How does a protein grip a surface where greasy side chains sit among acidic ones and exposed backbone? It has to cover the first while finding polar partners for the rest. Here a nanobody faces that problem on the antibiotic biosynthesis monooxygenase of Mycobacterium paragordonae.

Target: MAVIVILELQFKPESVAAGRELMGRTLEVTRAFDGNLQTDVWVDEDDEAHWLIYEVWESIEADEAYRRFRAGEGKVTELPPLLAEPPNKKRYSTADV

Starting binder: EVQLLESGGGLVQAGDSLRLSCAASGRTSSILKMGWFRQAPGKEREFVAAIIRSVSLTYYADSVKGRFTISRDNAKNTVYLQMNSLKPEDTAIYYCAAQVRSGGSWRQGRGIPDYWGQGTQVTVSS

Predicted structure:
Amino acid sequence: MAVIVILELQFKPESVAAGRELMGRTLEVTRAFDGNLQTDVWVDEDDEAHWLIYEVWESIEADEAYRRFRAGEGKVTELPPLLAEPPNKKRYSTADV
Amino acid sequence: EVQLLESGGGLVQAGDSLRLSCAASGRTSSILKMGWFRQAPGKEREFVAAIIRSVSLTYYADSVKGRFTISRDNAKNTVYLQMNSLKPEDTAIYYCAAQVRSGGSWRQGRGIPDYWGQGTQVTVSS
């Protein structure tokens, strides 16, 4: 069953350009990762430093494998210094409506 | 827009080793992952191994774990498949494959690569 993950990032204003470059490299790995179906970046029209990363994974197992990778070997240590606050992550399932 | 060229296939005896190469050309900066599939006579094409271009993350089919190793040389846009302890059941046409967009799991059979090479024959005699 496919799952949706939304990752909310708030960059420091002075770090938006660095954040864009880092996330470009970071999300190449996300898109290549086993079971990723889609990864899009949405930028707040009123705040260029406020991003939503929209991810679709083919299963919960695929999402969890990706999170384990990012918690360990794939940790993006360059990201926290660029953020004004910790990332917010939420996982959703689809609904038949 | 991406072309893949395999080389290194051949006829070997069981227990031998062989190394396949796949060189990518064209819009190679768009490649997210490369890997290998194989097709034995009368069988469906099956996943063998994959490697993500930007990190050292690899995936293997269970039937080849411990015997095959995938590696890459990004400067040459080339991936390699080192095949050790070859068995007659490894006999197949080996195809290089590349992904340029999100595409699901190759290993789980849910993803279709965006580009394929023409294949190279590997024959393992007993």

All structures and binding effects described here are computed, not measured. Numbering runs sequentially along each chain, not by an antibody scheme.

At the start, the binder's CDR1 and CDR2 loops lie against target residues E28, V29, R31, A32, F33 and F69, while CDR3 reaches toward target D34, N36, L37 and E58. Each design is made from the best so far, called the working design.

## Design 1: positions 54, 59 and 102

Problem: Could S to R at position 54, Y to V at 59 and S to L at 102 cost the binder some of its grip?

Solution: Yes, the predicted grip loosens greatly. Binder Y59 had hydrogen-bonded to the backbone of target D34, and binder S102 to target N36. Neither new side chain there can form such bonds, but no reliable complex emerges, and no single replacement can be blamed.

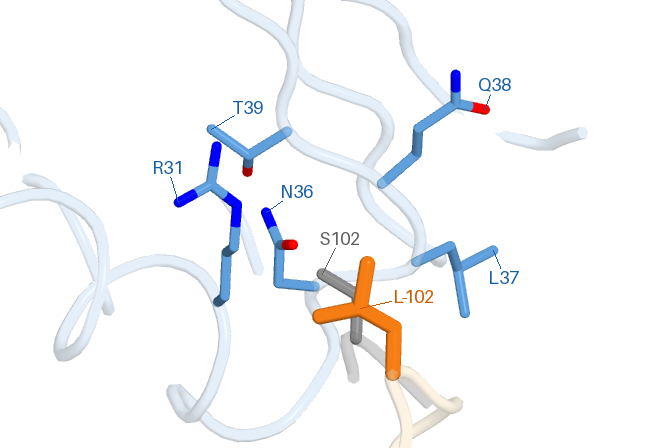
S to L at position 102, with the old side chain gray, the new one orange and target residues, including R31, N36 and L37, blue. Here and below, any dashes link polar atoms that lie close in one sampled model; the text follows the consensus of the predictions, so the two can differ.

## Design 2: position 52

Problem: Is complex formation favoured or disfavoured by I to S at position 52?

Solution: Disfavoured, in the model. Isoleucine rests against target A32 and F33, whereas small, polar serine only grazes A32. Binder K33, V55 and G104 also lose contacts, suggesting that this hydrophobic packing steadies the wider interface.

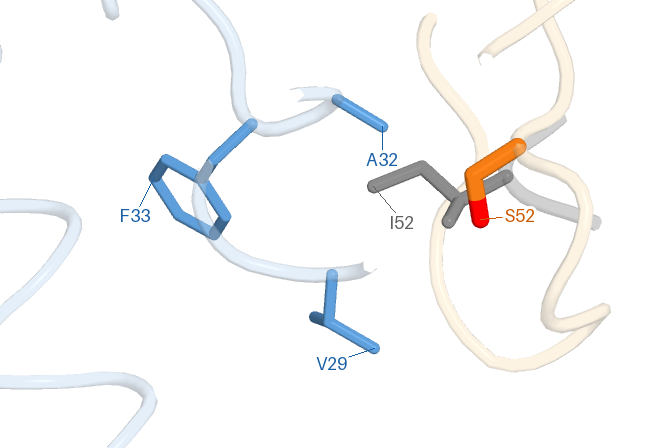
I to S at position 52, with target V29, A32 and F33.

## Design 3: position 57

Problem: Is the variant with L to Y at position 57 worse at binding than the working design?

Solution: No, it is predicted to be better, and it becomes the working design. Tyrosine keeps leucine's contacts with target F33 and F69 and also reaches E73. Meanwhile, target D34 trades its salt bridge with binder R107 for one with K33, and gains hydrogen bonds from the binder backbone at 106 and 107. Either fuller packing or this rearrangement may account for the gain.

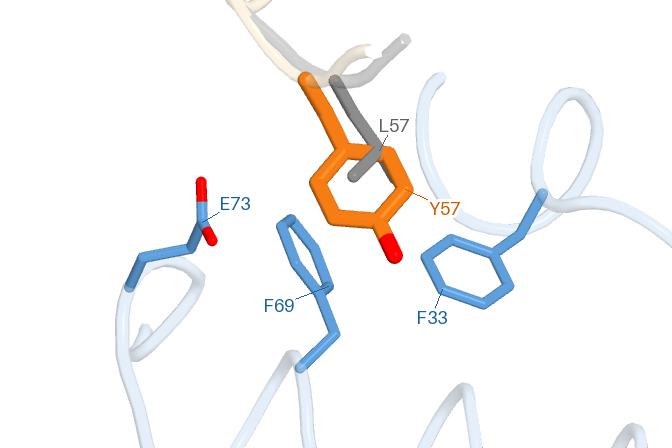
L to Y at position 57, with target F33, F69 and E73.

## Design 4: position 107

Problem: What does R to G at position 107 do to the binder's affinity?

Solution: It lowers predicted affinity sharply. The backbone hydrogen bond to target D34 survives, but binder K33 loses its salt bridge and binder L32 its packing. Glycine may leave CDR3 too flexible to hold the interface in place.

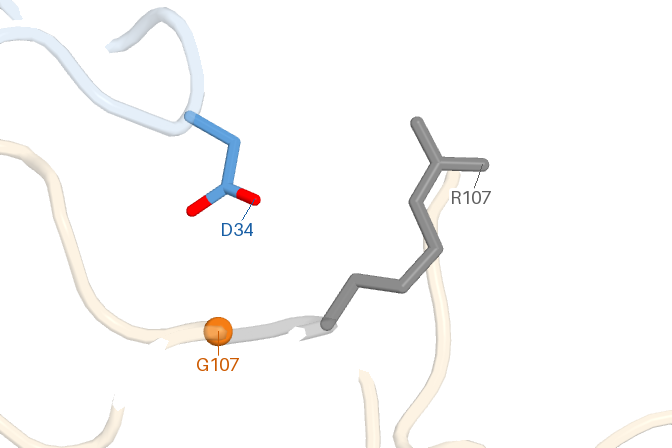
R to G at position 107, with target D34.

## Design 5: position 55

Problem: Is binding diminished by V to I at position 55?

Solution: No, predicted binding is about the same. Isoleucine keeps the contact with target V29 and adds F69, while binder R107 loses its backbone bond to target D34. These effects may offset each other, and valine stays.

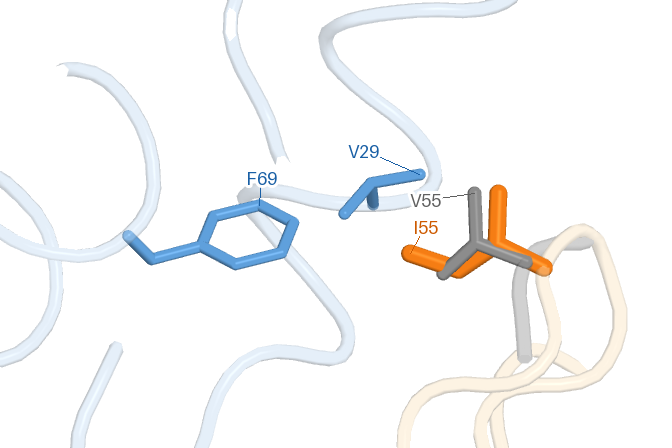
V to I at position 55, with target V29 and F69.

## Design 6: positions 57, 102 and 110

Problem: If built, would a variant with Y to I at position 57, S to G at 102 and R to G at 110 beat the working design?

Solution: Probably not; it is expected to fall far short. Isoleucine still meets target F33 and F69 but misses E73. Binder G102 gives up serine's hydrogen bond to target N36, and binder G110 gives up arginine's salt bridge to target E58. The cost cannot be divided among the three.

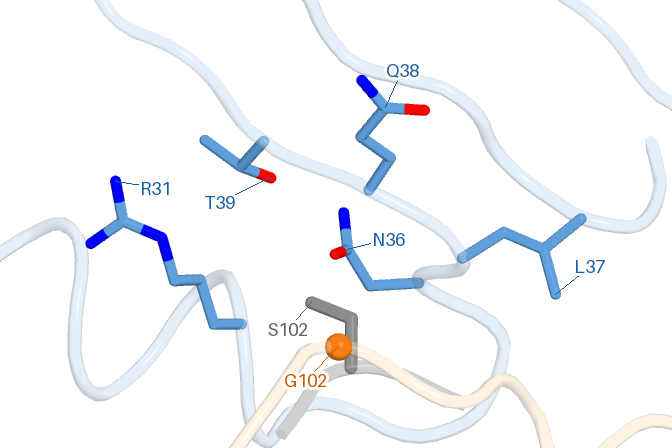
S to G at position 102, with target R31, N36 and L37.

## Design 7: positions 32, 54 and 106

Problem: Could L to V at position 32, S to R at 54 and W to Y at 106 cost the binder some grip?

Solution: Yes, the modelled grip loosens greatly. Binder R54 gains a salt bridge to target E28, but the binder shifts on the site. Its V32 misses target R31, its Y106 lacks tryptophan's backbone bond to target D34, and its K33 loses a salt bridge. An attractive new ion pair does not guarantee a better interface.

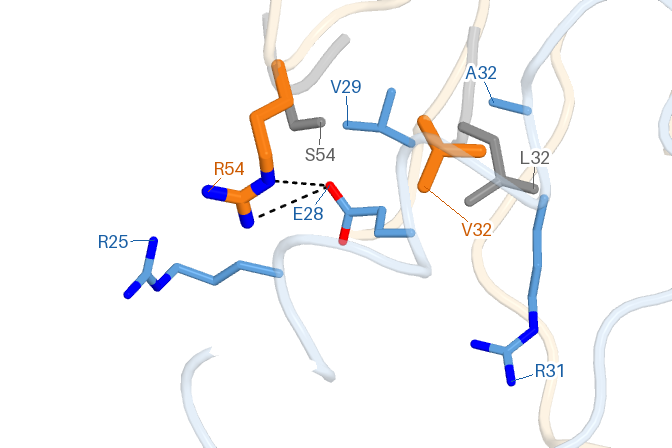
L to V at position 32 and S to R at 54, with target R25, E28, V29, R31 and A32.

## Design 8: position 32

Problem: Is complex formation favoured or disfavoured by L to Y at position 32?

Solution: Strongly disfavoured, by prediction. Leucine nestles against target R31 and A32, and the tyrosine variant cannot be placed with confidence. The larger, rigid ring may not fit there.

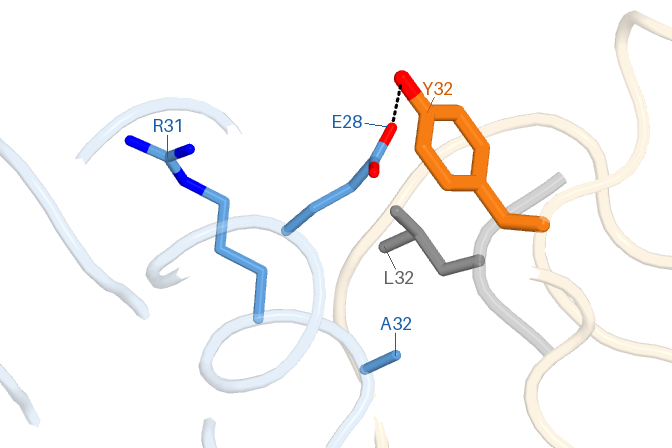
L to Y at position 32, with target E28, R31 and A32.

## Design 9: position 104

Problem: Is the variant with G to I at position 104 worse at binding than the working design?

Solution: Yes, it is predicted to be far worse, with no dependable bound arrangement. Glycine lies close to target D34, G35, L37 and E58. A branched side chain probably obstructs that approach or restricts the loop's shape.

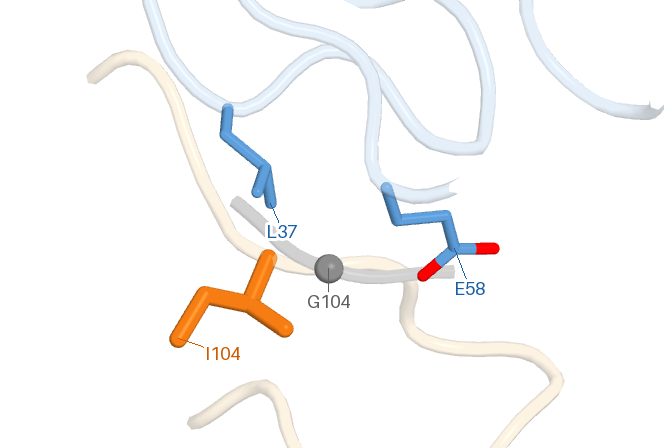
G to I at position 104, with target L37 and E58.

## Design 10: position 32

Problem: What does L to Q at position 32 do to affinity?

Solution: It lowers computed affinity steeply. Leucine's fit against target R31 and A32 again gives way to an uncertain complex. Glutamine is similar in size but polar, so this spot seems to need hydrophobicity as well as the appropriate shape.

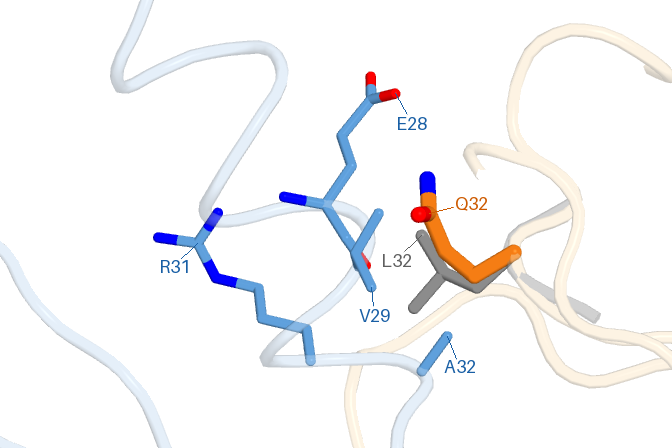
L to Q at position 32, laid onto the earlier design's pose, with target E28, V29, R31 and A32.

## Design 11: positions 54, 102 and 107

Problem: Is binding diminished by S to Q at position 54, S to N at 102 and R to L at 107?

Solution: No, predicted binding is enhanced, and all three replacements enter the working design. Binder Q54 hydrogen-bonds to target E28 and leans on V29, both of which serine only brushed. Binder N102 lets go of target N36 and L37, while binder L107 keeps the backbone bond to target D34. Glutamine's reach is a plausible cause, though it is not tested alone.

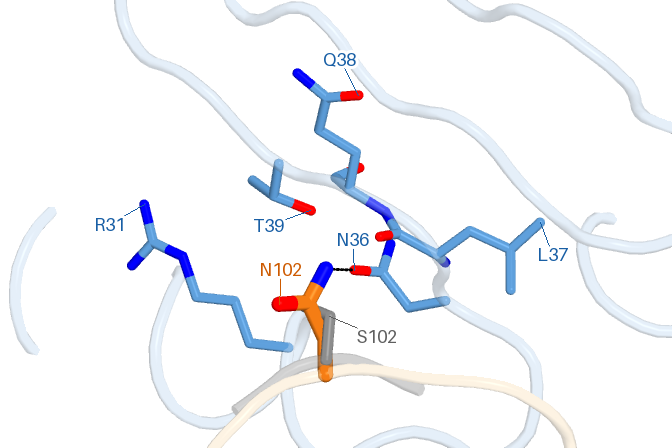
S to N at position 102, with target R31, N36 and L37.

## Design 12: position 52

Problem: If built, would a variant with I to A at position 52 beat the working design?

Solution: Probably not; it is predicted to fall far short, and its placement is unresolved. Alanine is presumably too short to cover target A32 and F33 as isoleucine does. Taken with serine, this points to a need for bulk.

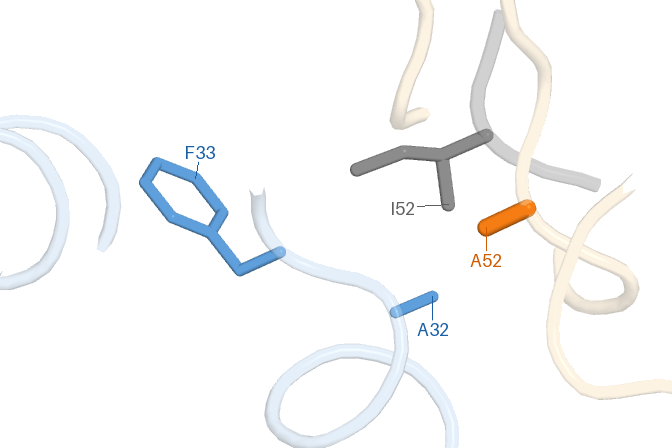
I to A at position 52, with target A32 and F33.

## Design 13: position 106

Problem: Could W to F at position 106 cost the binder some grip?

Solution: Yes, the predicted grip loosens. Both residues bond to target D34 through their backbone, so the contacts do not explain the loss.

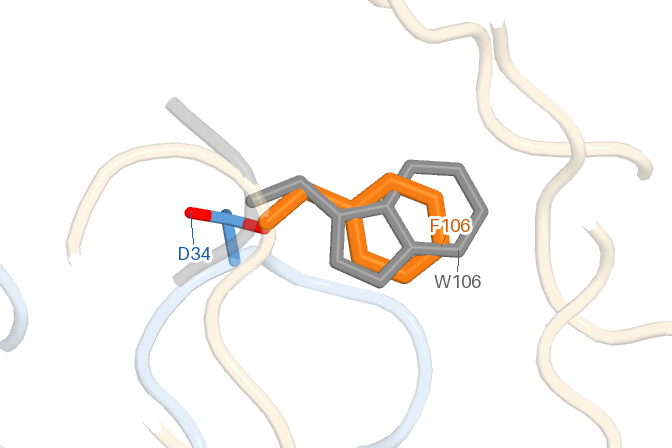
W to F at position 106, with target D34.

## Design 14: position 59

Problem: Is complex formation favoured or disfavoured by Y to F at position 59?

Solution: Neither; modelled formation is essentially unaffected. Removing the hydroxyl costs a hydrogen bond to the backbone of target D34, but the ring stays against D34 and adds F33, which may compensate. Tyrosine stays.

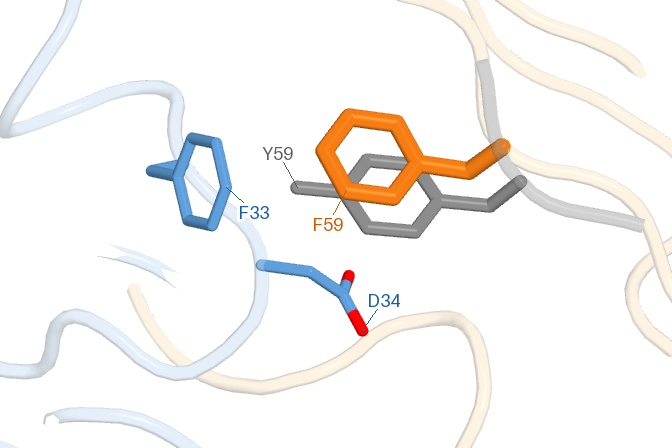
Y to F at position 59, with target F33 and D34.

## Design 15: position 59

Problem: Is the variant with Y to W at position 59 worse at binding than the working design?

Solution: Yes, it is predicted to be much worse. Tryptophan still touches and hydrogen-bonds to target D34, though no longer to its backbone, and binder K33 loses its bond to the backbone of target A32. The wider ring may disturb its neighbours.

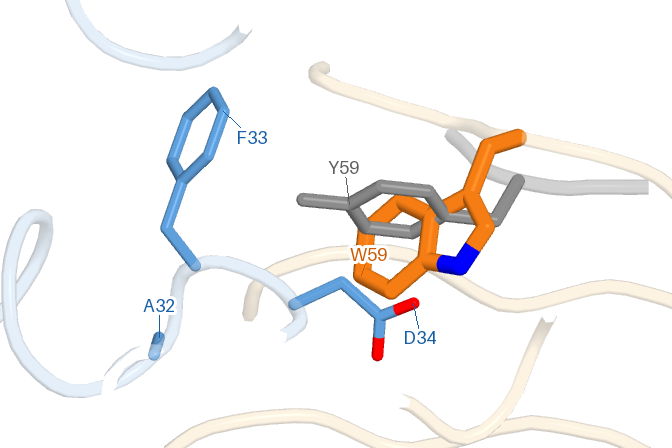
Y to W at position 59, with target A32, F33 and D34.

## Design 16: position 54

Problem: What does Q to D at position 54 do to affinity?

Solution: It lowers predicted affinity markedly. Glutamine's hydrogen bond to target E28 and its packing on V29 disappear. Aspartate instead sets a negative charge beside that glutamate, so repulsion is a likely cause.

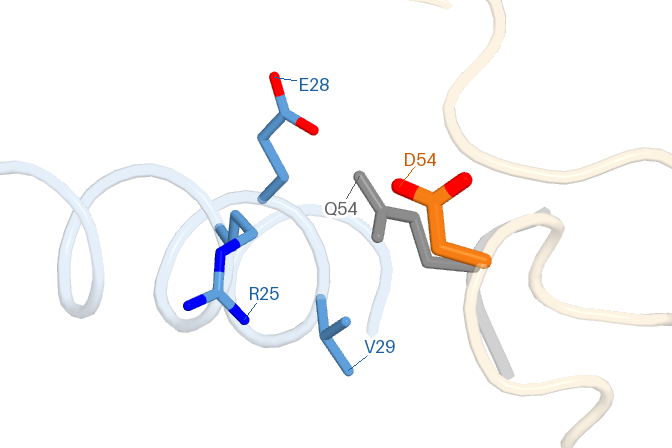
Q to D at position 54, with target R25, E28 and V29.

## Design 17: position 57

Problem: Is binding diminished by Y to M at position 57?

Solution: No, computed binding is about level, and tyrosine stays. Both side chains lie against target F33 and F69, so a ring seems unnecessary. Each reaches farther than the original leucine, which may be what matters.

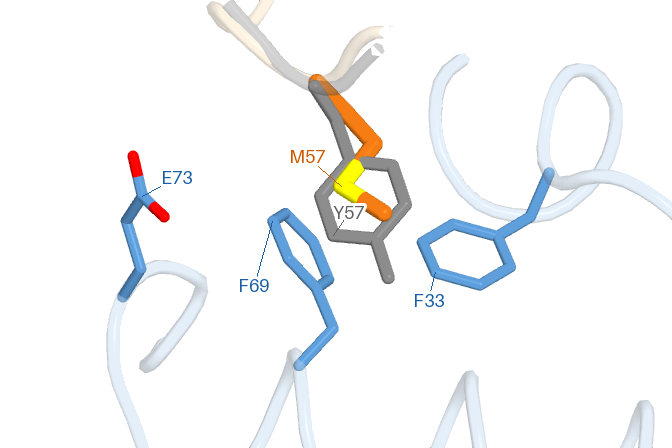
Y to M at position 57, with target F33, F69 and E73.

## Design 18: position 53

Problem: If built, would a variant with R to M at position 53 beat the working design?

Solution: Most likely, yes; it is predicted to bind better and becomes the working design. Arginine's salt bridge to target E28 goes, and methionine makes no lasting contact. However, binder Q54 now rests against target R25 and hydrogen-bonds to its backbone. The gain may come indirectly, through this neighbour.

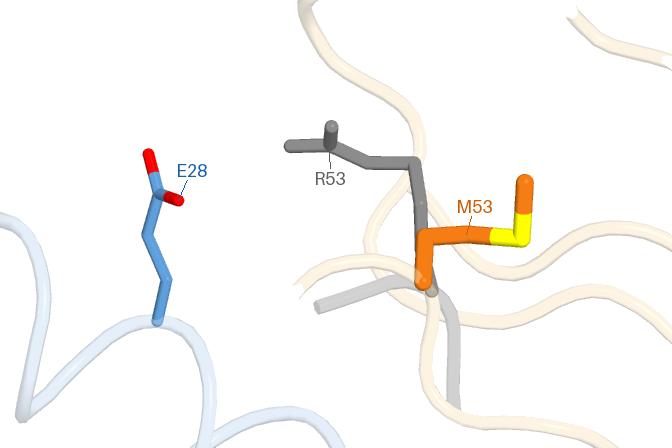
R to M at position 53, with target E28.

## Design 19: positions 54, 100 and 107

Problem: Could Q to S at position 54, V to T at 100 and L to Y at 107 cost the binder some grip?

Solution: Yes, the predicted grip loosens greatly. Serine lacks glutamine's bonds to target R25 and E28. Binder position 100 still has no steady contact, and 107 keeps its backbone bond to target D34. Binder N102 gains packing, but G104 loses its backbone bonds to target G35 and N36. Any of the three replacements could contribute.

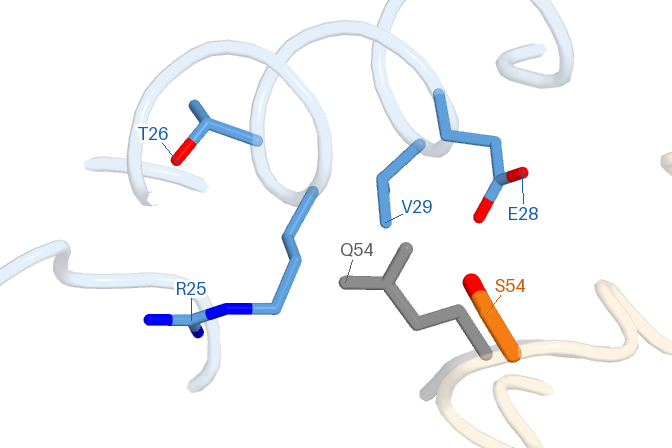
Q to S at position 54, with target R25, E28 and V29.

## The resulting binder

Design 18 is the best overall and is predicted to bind far better than the start, in a confidently modelled complex. It carries R to M at position 53, S to Q at 54, L to Y at 57, S to N at 102 and R to L at 107.

Final binder: EVQLLESGGGLVQAGDSLRLSCAASGRTSSILKMGWFRQAPGKEREFVAAIIMQVSYTYYADSVKGRFTISRDNAKNTVYLQMNSLKPEDTAIYYCAAQVRNGGSWLQGRGIPDYWGQGTQVTVSS

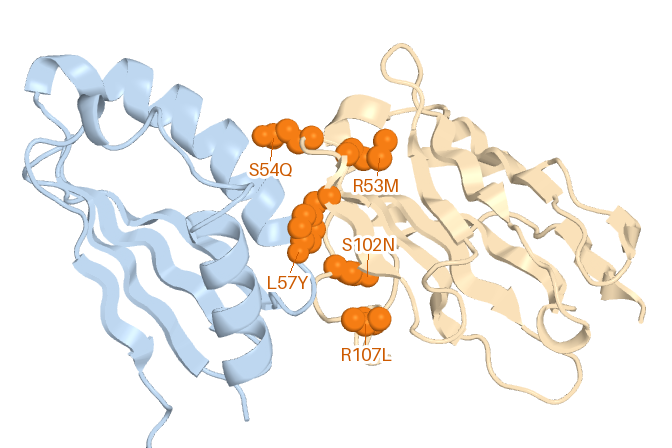
The whole final complex, with the target pale blue, the binder pale orange and side chains that differ from the start as orange spheres.

So what does this target want? Over its hydrophobic patch, the predictions favour closely sized side chains: binder L32 against target R31 and A32, binder I52 against target A32 and F33, and valine or isoleucine at 55 against target V29. Tyrosine or methionine at 57 covers target F33 and F69, and tyrosine or phenylalanine suits 59.

For the polar groups, they favour glutamine at binder position 54 beside target R25 and E28, with methionine preferred to arginine at 53. The best model also pairs binder K33 with target D34 and binder R110 with target E58, though neither is tested alone. CDR3 holds the target loop from D34 to N36 largely through its backbone, with glycine favoured at binder position 104, tryptophan at 106 and leucine accepted at 107.

The predictions argue against a polar or oversized residue at binder position 32, a small one at 52, a negative charge at 54, tryptophan at 59, bulk at 104, phenylalanine at 106 and glycine at 107.